The starting design is a 122-residue nanobody set against a Roadblock/LAMTOR2 domain-containing protein from unclassified Theionarchaea. All structures and binding effects here are computed from modelled interfaces, not measured.

Target: MINFFERVQRGVKGVKGFFIFGEDGNLIDSYAEPSFGEETATSLSVFLGSIRALKEFEWLIVDGERGKIIVYRMGDLKLGFYCEATCNPVLLDVAVRKKLARLQQEIYDELNKETEKLKDALKEVAHQHMGSAGDALIEQEFSHLISENAAHAFDQMEKAASLLIGPTRASAMREELETVKGGMSHD

Starting nanobody: EVQLQASGGGFVQPGGSLRLSCAASGATIRNGYMGWFRQAPGKEREFVSAILTYSGTSHYYADSVKGRFTISRDNSKNTVYLQMNSLRAEDTATYYCAWRVFFGGGDYQEYWGQGTQVTVSS

Modelled complex:
């Protein structure tokens, strides 16, 4: 991601950072130049909550006095650029529009690698509780982690596991799985 | 079918003026931008000016033309004009009208007109 951003930054005056939000509004990646970040990021941070939640848009320009945010919908992802107020959004679009599909694929490929690592760790826990049925359950319920809320996946997994090992054991397994997921997010 | 018709090119002396027109047919204006790119022989096509569609009157210029060129859109919203004043030899190029239309989900379509030649020479 950073190499793509650096190429954009060289070609378009006033591009100072980026962010990528996932479908659930989680931050996937970000960068902002230190000198740009403090006042402008504070001024623009009010809009980040709304941008995370926004589902119906094609191309969004948020103009502020000290800067602007230019946001692209990229499938289920949102790619935003932190820009100086004088940045030309049409020049940015010329630089990035035709590259968005390839960038989206690269981001999904990386997220899929991280998802597979997480699924392997979760399968170790589920196997201890349910054997190969646990392996299959993790594979089934976490197959679309990028596009789903993780809490929903844990809810569905717990319900399915409860039918096989009872509610008390399913709840204990869920707590272990959530701990493993939280530990991997720190890394 | 979307079609863009560009016109208004010609020969002019340095310091002169020309007005380019681009008429769009076959589609309702949607979120995106419409404007002008130019290409001189042996050079890459470059951005000149654009106006944002549907959401207002925001317009943008390349640094090399700022203050000399003015982009506008008529009340029908299907025609874009480029008023080119204080023309210089380096403005000599084929000028292309373009419309980039954004659809939901990150999809887009781009439309290009045939070029119109602008030649600035003594």
């Amino acid at each position: 991601m950073i190499n793509f951003f650096e190429r954009v930054q060289r070609g378009v005056k006033g591009v100072k950072g980026f962010f990528i939000f996932g479908e659930d509004g989680n931050l996937i990646d970000s960068y902002a130049e230190p000198s740009f970040g403090e006042e402008t990021a504070t001024s623009l941070s009010v809009f980040l909550g709304s941008i995370r939640a926004l589902k119906e848009f094609e191309w969004l320009i948020v103009d502020g006095e000290r800067g602007k945010i230019i946001v692209y919908r990229m499938g289920d992802l949102k790619l935003g650029f932190y820009c100086e107020a004088t940045c030309n959004p049409v020049l940015l679009d010329v630089a990035v529009r035709k590259k968005l599909a390839r960038l989206q694929q690269e981001i999904y490929d990386e997220l899929n690698k991280e998802t597979e690592k997480l699924k392997d760790a979760l399968k170790e826990v589920a196997h201890q509780h349910m054997g190969s049925a646990g392996d299959a359950l993790i594979e089934q319920e976490f197959s679309h982690l990028i596009s789903e809320n993780a809490a929903h996946a844990f809810d569905q997994m717990e319900k399915a596991a409860s039918l096989l090992i009872g509610p008390t054991r399913a709840s204990a397994m869920r707590e272990e799985l959530e701990t493993v997921k939280g530990g991997m997010s720190h890394d | 079918e979307v079609q863009l018709q560009a016109s208004g090119g010609g020969f002019v002396q340095p310091g002169g003026s020309l007005r380019l027109s681009c008429a769009a047919s076959g589609a309702t204006i949607r979120n995106g931008y419409m404007g002008w790119f130019r290409q001189a022989p042996g050079k890459e096509r470059e951005f000149v000016s654009a106006i944002l569609t549907y959401s207002g009157t925001s317009h943008y210029y390349a640094d090399s033309v700022k203050g000399r060129f003015t982009i506008s859109r008529d009340n029908s919203k299907n025609t874009v004009y480029l008023q080119m004043n204080s023309l210089r030899a380096e403005d000599t190029a084929t000028y292309y009208c373009a419309w980039r239309v954004f659809f939901g989900g990150g999809d887009y379509q781009e439309y290009w007109g045939q070029g119109t030649q602008v030649t600035v020479s003594s």

Numbering runs sequentially along each chain, not by an antibody scheme. The nanobody lies along a target helix, with its Y33, F37, F47, A50 and Y60 covering the target's V90, L91 and V94 between them. Its L52 and F102 rest on the target's strand residue W59, while its D63, R100 and E110 form salt bridges with the target's K13, D93 and K98 respectively.

Each candidate is built on and compared with the best design so far, called the template. Mutated positions are always the nanobody's, and the residues they contact are the target's.

Q: Position 107, in CDR3, has no steady target contact. After D to G there, does predicted binding go down?

A: No, it stays level. The glycine backbone hydrogen-bonds to E58, but this brings no clear gain, and the template stays.

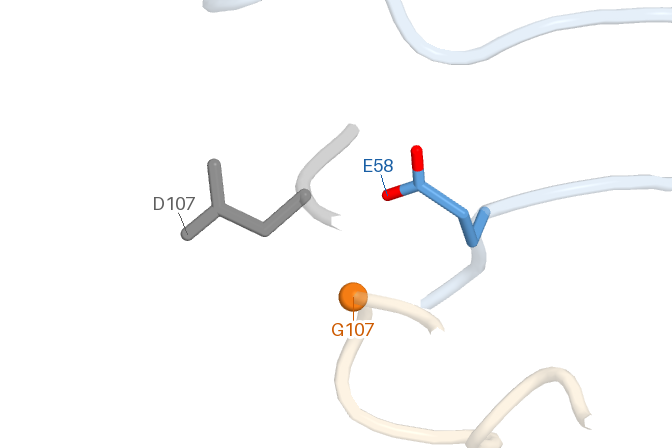
D to G at position 107 beside target E58, with the old side chain gray, the new one orange and target residues blue. Dashes in these pictures mark polar contacts in a single prediction; some don't hold up in repeat predictions, and the text doesn't count them.

Q: In CDR1, N31 grazes E58 and W59, while Y33 rests on W59, V90 and D93 and hydrogen-bonds to D93. Is N to L at position 31 with Y to R at position 33 favourable?

A: No, predicted binding is far worse, and no reliable pose emerges. Losing the well-connected tyrosine is the likelier cause, though neither mutation is tested alone.

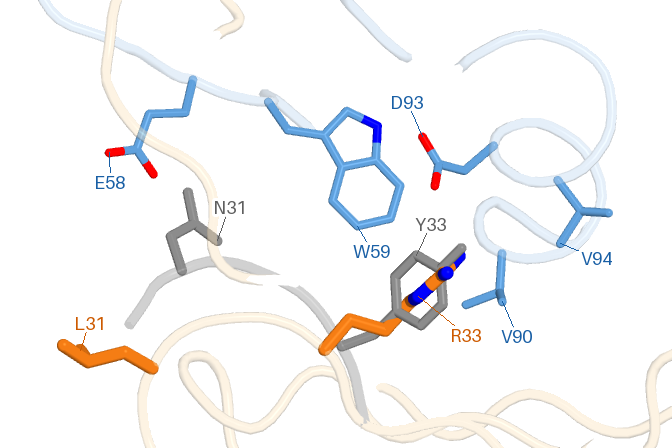
N31L and Y33R on the template's pose, with target E58, W59, V90 and D93.

Q: R30 in CDR1 brushes E58, and F102 in CDR3 lies against E58, W59 and R97. Would I regret ordering R to K at position 30 with F to W at position 102?

A: Not really; predicted binding is about unchanged, so the template stays. K30 makes no steady contact, and W102 trades R97 for D93. Elsewhere, the nanobody's G106 gains a backbone hydrogen bond to E58, and its R100 is no longer close to the like-charged K98.

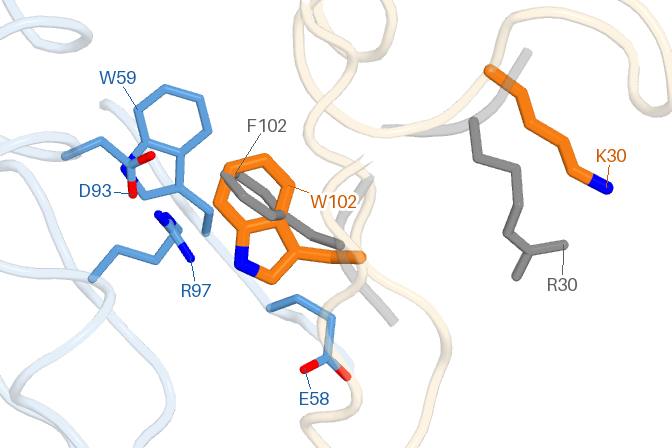
R30K and F102W, with target E58, W59, D93 and R97.

Q: F102 contacts E58, W59 and R97, while F103 only skims E58. True or false: F to Y at position 102 with F to W at position 103 weakens predicted binding.

A: False; it is roughly equal, and neither is kept. Y102 retains the packing and adds hydrogen bonds to D93 and R97, while W103 stays peripheral. The new bonds may merely replace ones these charged residues make with water.

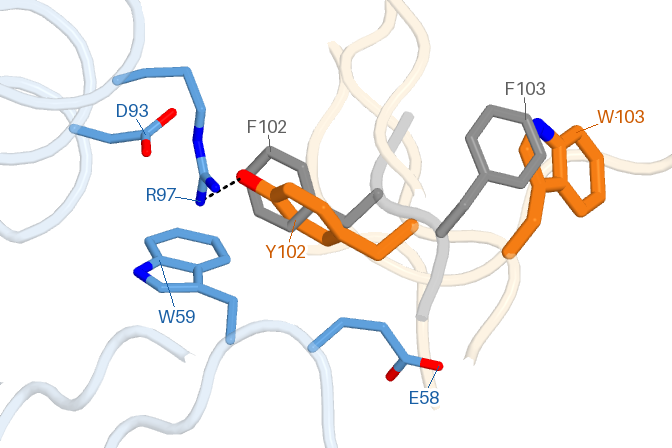
F102Y and F103W, with target E58, W59, D93 and R97.

Q: Does F to W at position 102 alone, replacing the ring against E58, W59 and R97, help or harm?

A: Neither, by prediction, so the template stands. Tryptophan again contacts E58, W59 and D93, and the nanobody's G105 gains a backbone hydrogen bond to E58. This site seems to accept different aromatic rings without rewarding extra size.

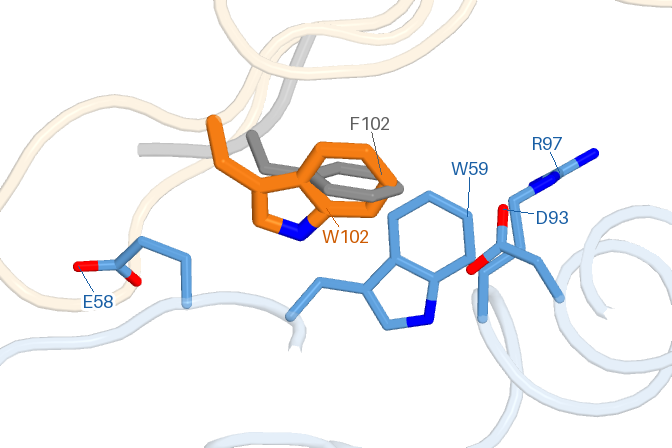
F102W, with target E58, W59, D93 and R97.

Q: In CDR3, F103 lightly touches E58, and G104 lightly touches E58 and R73. Following F to L at position 103 and G to P at position 104, how does the candidate compare?

A: It is predicted to bind better and becomes the template. Both new residues only graze E58, but the nanobody's Y108 now also packs against K98. Proline may steady the loop in a useful shape, although its share cannot be separated from leucine's.

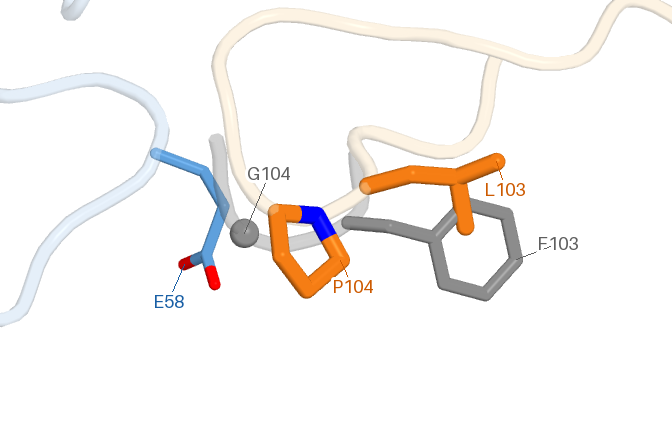
F103L and G104P, with target E58.

Q: Y33 sits on W59, V90 and D93, hydrogen-bonding to D93, and F102 now meets E58, W59, D93 and R97. After Y to M at position 33 and F to Y at position 102, does predicted binding go down?

A: Yes, sharply, with no trustworthy pose. Y102 was tolerated in an earlier candidate, so suspicion falls on methionine, which has neither tyrosine's flat ring nor its hydroxyl.

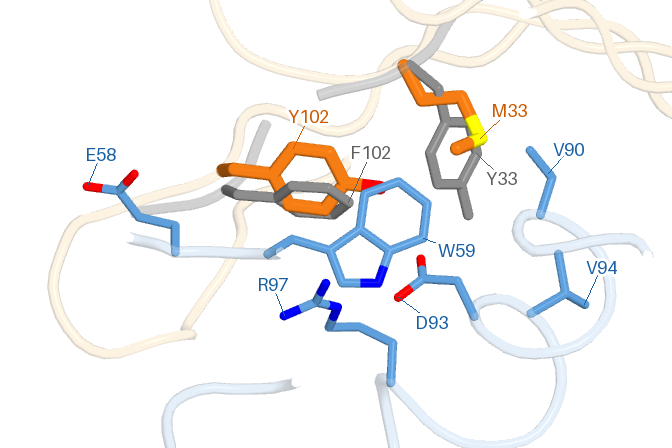
Y33M and F102Y on the template's pose, with target W59, V90, D93 and R97.

Q: Y33 contacts W59, V90 and D93, while P104 just reaches E58. Is Y to R at position 33 with P to S at position 104 favourable?

A: No, it is predicted to be strongly unfavourable, and the pose is uncertain. Arginine could in principle pair with D93, but probably covers the nonpolar V90 poorly. Losing the proline may also contribute.

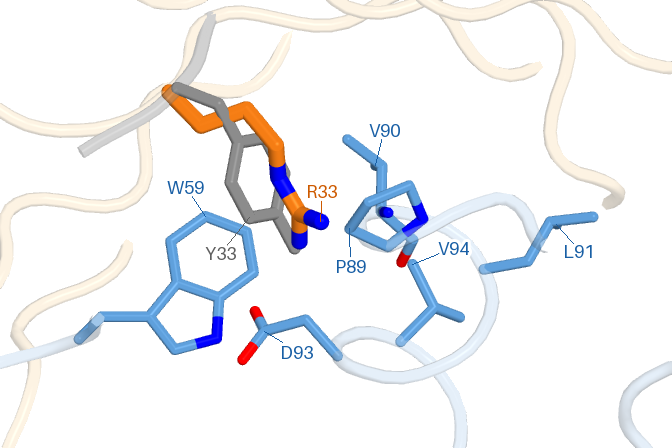
Y33R on the template's pose, with target W59, V90 and D93.

Q: A50 in CDR2 packs against V90, and F102 against E58, W59, D93 and R97. Would I regret ordering A to L at position 50 with F to T at position 102?

A: Probably; predicted binding gets far worse, with no dependable pose. Leucine may crowd V90, and threonine may be too small to cover W59 and R97. Either could be responsible.

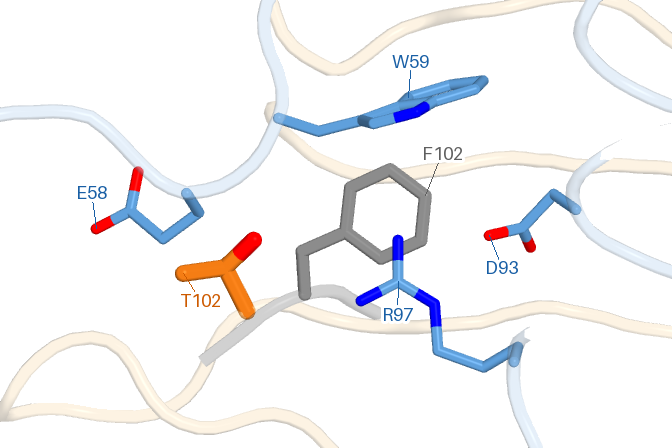
F102T on the template's pose, with target E58, W59, D93 and R97.

Q: E110 in CDR3 forms a salt bridge with K98. True or false: E to D at position 110 weakens predicted binding.

A: False; predicted binding is tighter, and this becomes the template. The shorter aspartate has no steady target contact, so the bridge appears dispensable. The nanobody's R100 also stops sitting close to K98, which may ease repulsion, but that happened earlier without benefit. The contacts do not fully explain the gain.

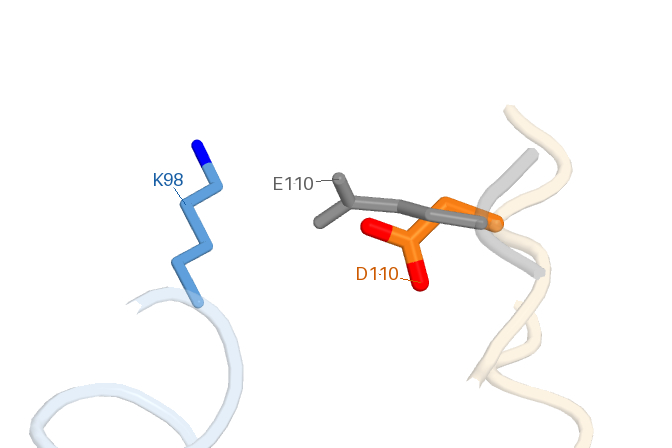
E110D, with target K98.

Q: R100 forms a salt bridge with D93 and lies against R97 despite their like charges. The G106 backbone hydrogen-bonds to E58 and to the backbone of R73. Does R to M at position 100 with G to E at position 106 help or harm?

A: It harms predicted binding. M100 keeps the R97 packing but loses the bridge, and E106 has no steady contact. New packing of the nanobody's F102 on Y72 and P104 on E58 apparently cannot offset the lost polar bonds, though which loss matters more is unclear.

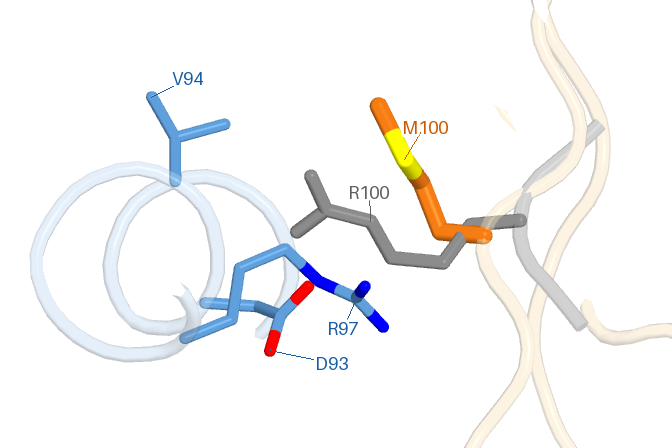
R100M, with target D93, V94 and R97.

Q: A50 rests against V90. Following A to N at position 50 alone, how does the candidate compare?

A: It is predicted to bind far worse, with no convincing pose. Here one mutation is responsible. Asparagine is larger and polar, and likely fits badly in a tight, nonpolar spot.

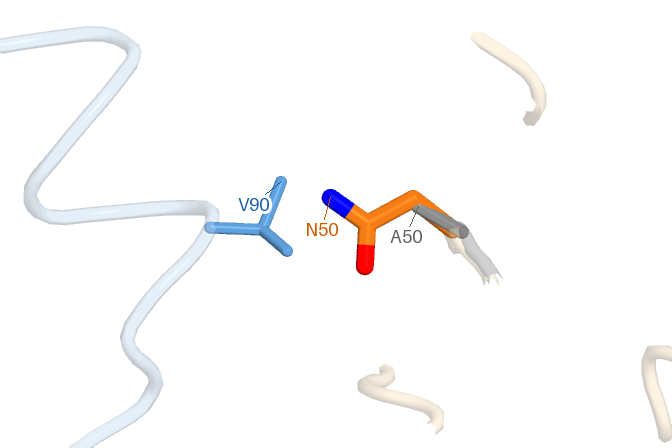
A50N on the template's pose, with target V90.

Q: The G105 backbone hydrogen-bonds to E58 and to the backbone of G75. After G to P at position 105, does predicted binding go down?

A: Yes, it goes down. Both bonds disappear and P105 only brushes E58 and R73, although the nanobody's P104 now packs against E58. Proline has no backbone NH to donate and restricts the chain's shape, which plausibly explains the loss.

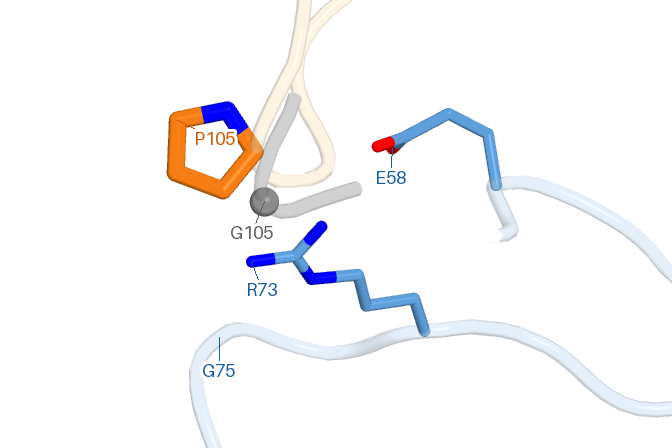
G105P, with target E58, R73 and G75.

Q: In CDR2, Y54 skims W59 and I61, and G56 has no steady contact. Is Y to R at position 54 with G to P at position 56 favourable?

A: Yes, it is predicted to be favourable and becomes the template. Neither new residue contacts the target steadily, and the nanobody's Y33 no longer packs on W59. The contacts offer no explanation; a stiffer CDR2 is one possibility.

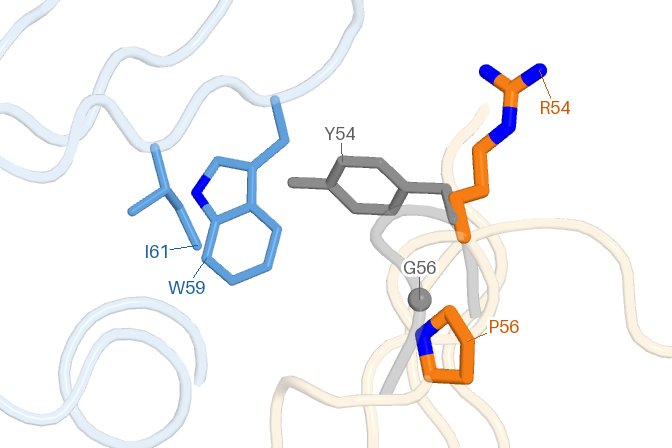
Y54R and G56P, with target W59 and I61.

Q: P104 grazes E58, and D107 grazes R97. Would I regret ordering P to G at position 104 with D to G at position 107?

A: Not really; predicted binding is about the same, and the template stays. The glycines keep those faint contacts, while the nanobody's Y33 regains W59 and its F102 regains E58. So proline at 104 does not look essential, at least in this setting.

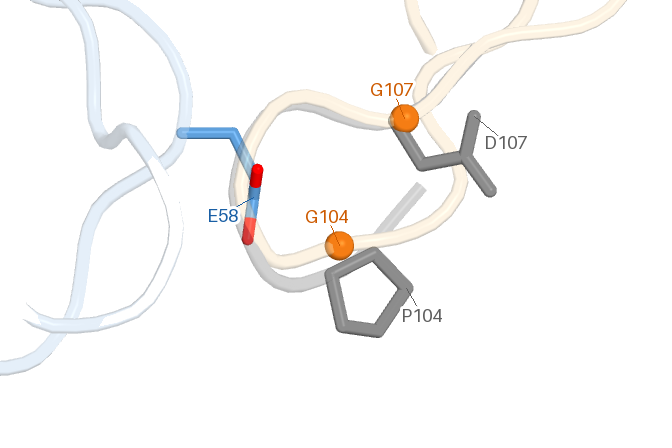
P104G and D107G, with target E58.

Q: Y33 packs against V90 and D93 and hydrogen-bonds to D93, while G106 pairs backbone to backbone with R73. True or false: Y to H at position 33 with G to D at position 106 weakens predicted binding.

A: True, by a wide margin, and no reliable pose is found. Histidine may be too short to reproduce tyrosine's contacts, and aspartate may disturb the backbone pairing.

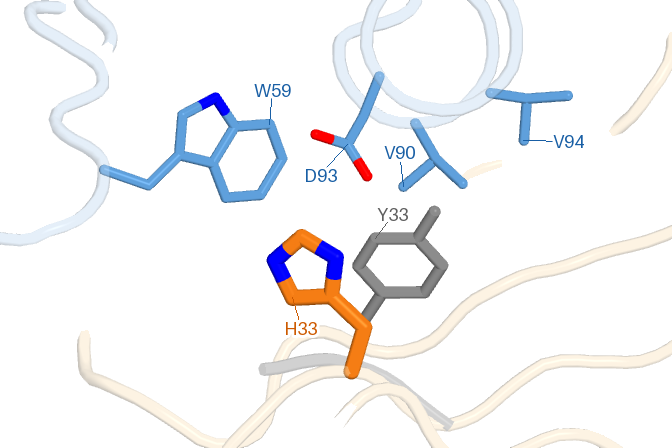
Y33H on the template's pose, with target W59, V90, D93 and V94.

Q: Y33 lies on V90 and D93, and P104 skims E58. Does Y to V at position 33 with P to E at position 104 help or harm?

A: It greatly harms predicted binding, leaving the pose unsettled. Valine cannot supply the side-chain hydrogen bond to D93, and glutamate might repel E58.

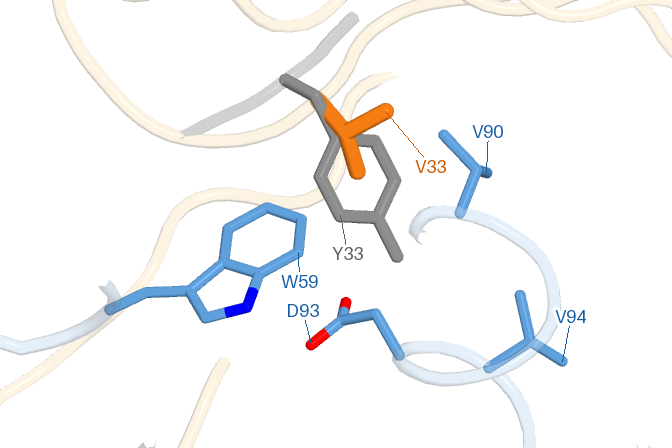
Y33V, with target W59, V90, D93 and V94.

The best design overall carries Y54R, G56P, F103L, G104P and E110D. It is predicted to bind far better than the start, with moderate confidence in its interface.

Final nanobody: EVQLQASGGGFVQPGGSLRLSCAASGATIRNGYMGWFRQAPGKEREFVSAILTRSPTSHYYADSVKGRFTISRDNSKNTVYLQMNSLRAEDTATYYCAWRVFLPGGDYQDYWGQGTQVTVSS

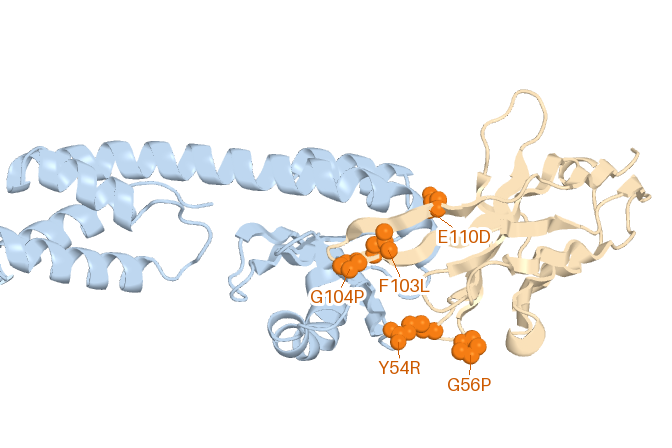
The final complex, with the target pale blue, the nanobody pale orange and side chains that differ from the start as orange spheres.

The predictions favor covering the target's helix around V90 with the nanobody's aromatic F37, F47 and Y60, and keeping a small alanine at 50. They favor tyrosine at 33, against V90 and hydrogen-bonded to D93: every candidate replacing it fares far worse, though each carries a second mutation. They also favor arginine at 100 to pair with D93, an aromatic ring at 102 over W59 and R97, and glycines at 105 and 106 for backbone bonds to E58, G75 and R73.

Avoid bulk or polarity at 50, proline at 105 and, less certainly, acidic residues at 106. The predicted gains come from positions that end up with little or no target contact, so keep the central contacts and vary the loop edges.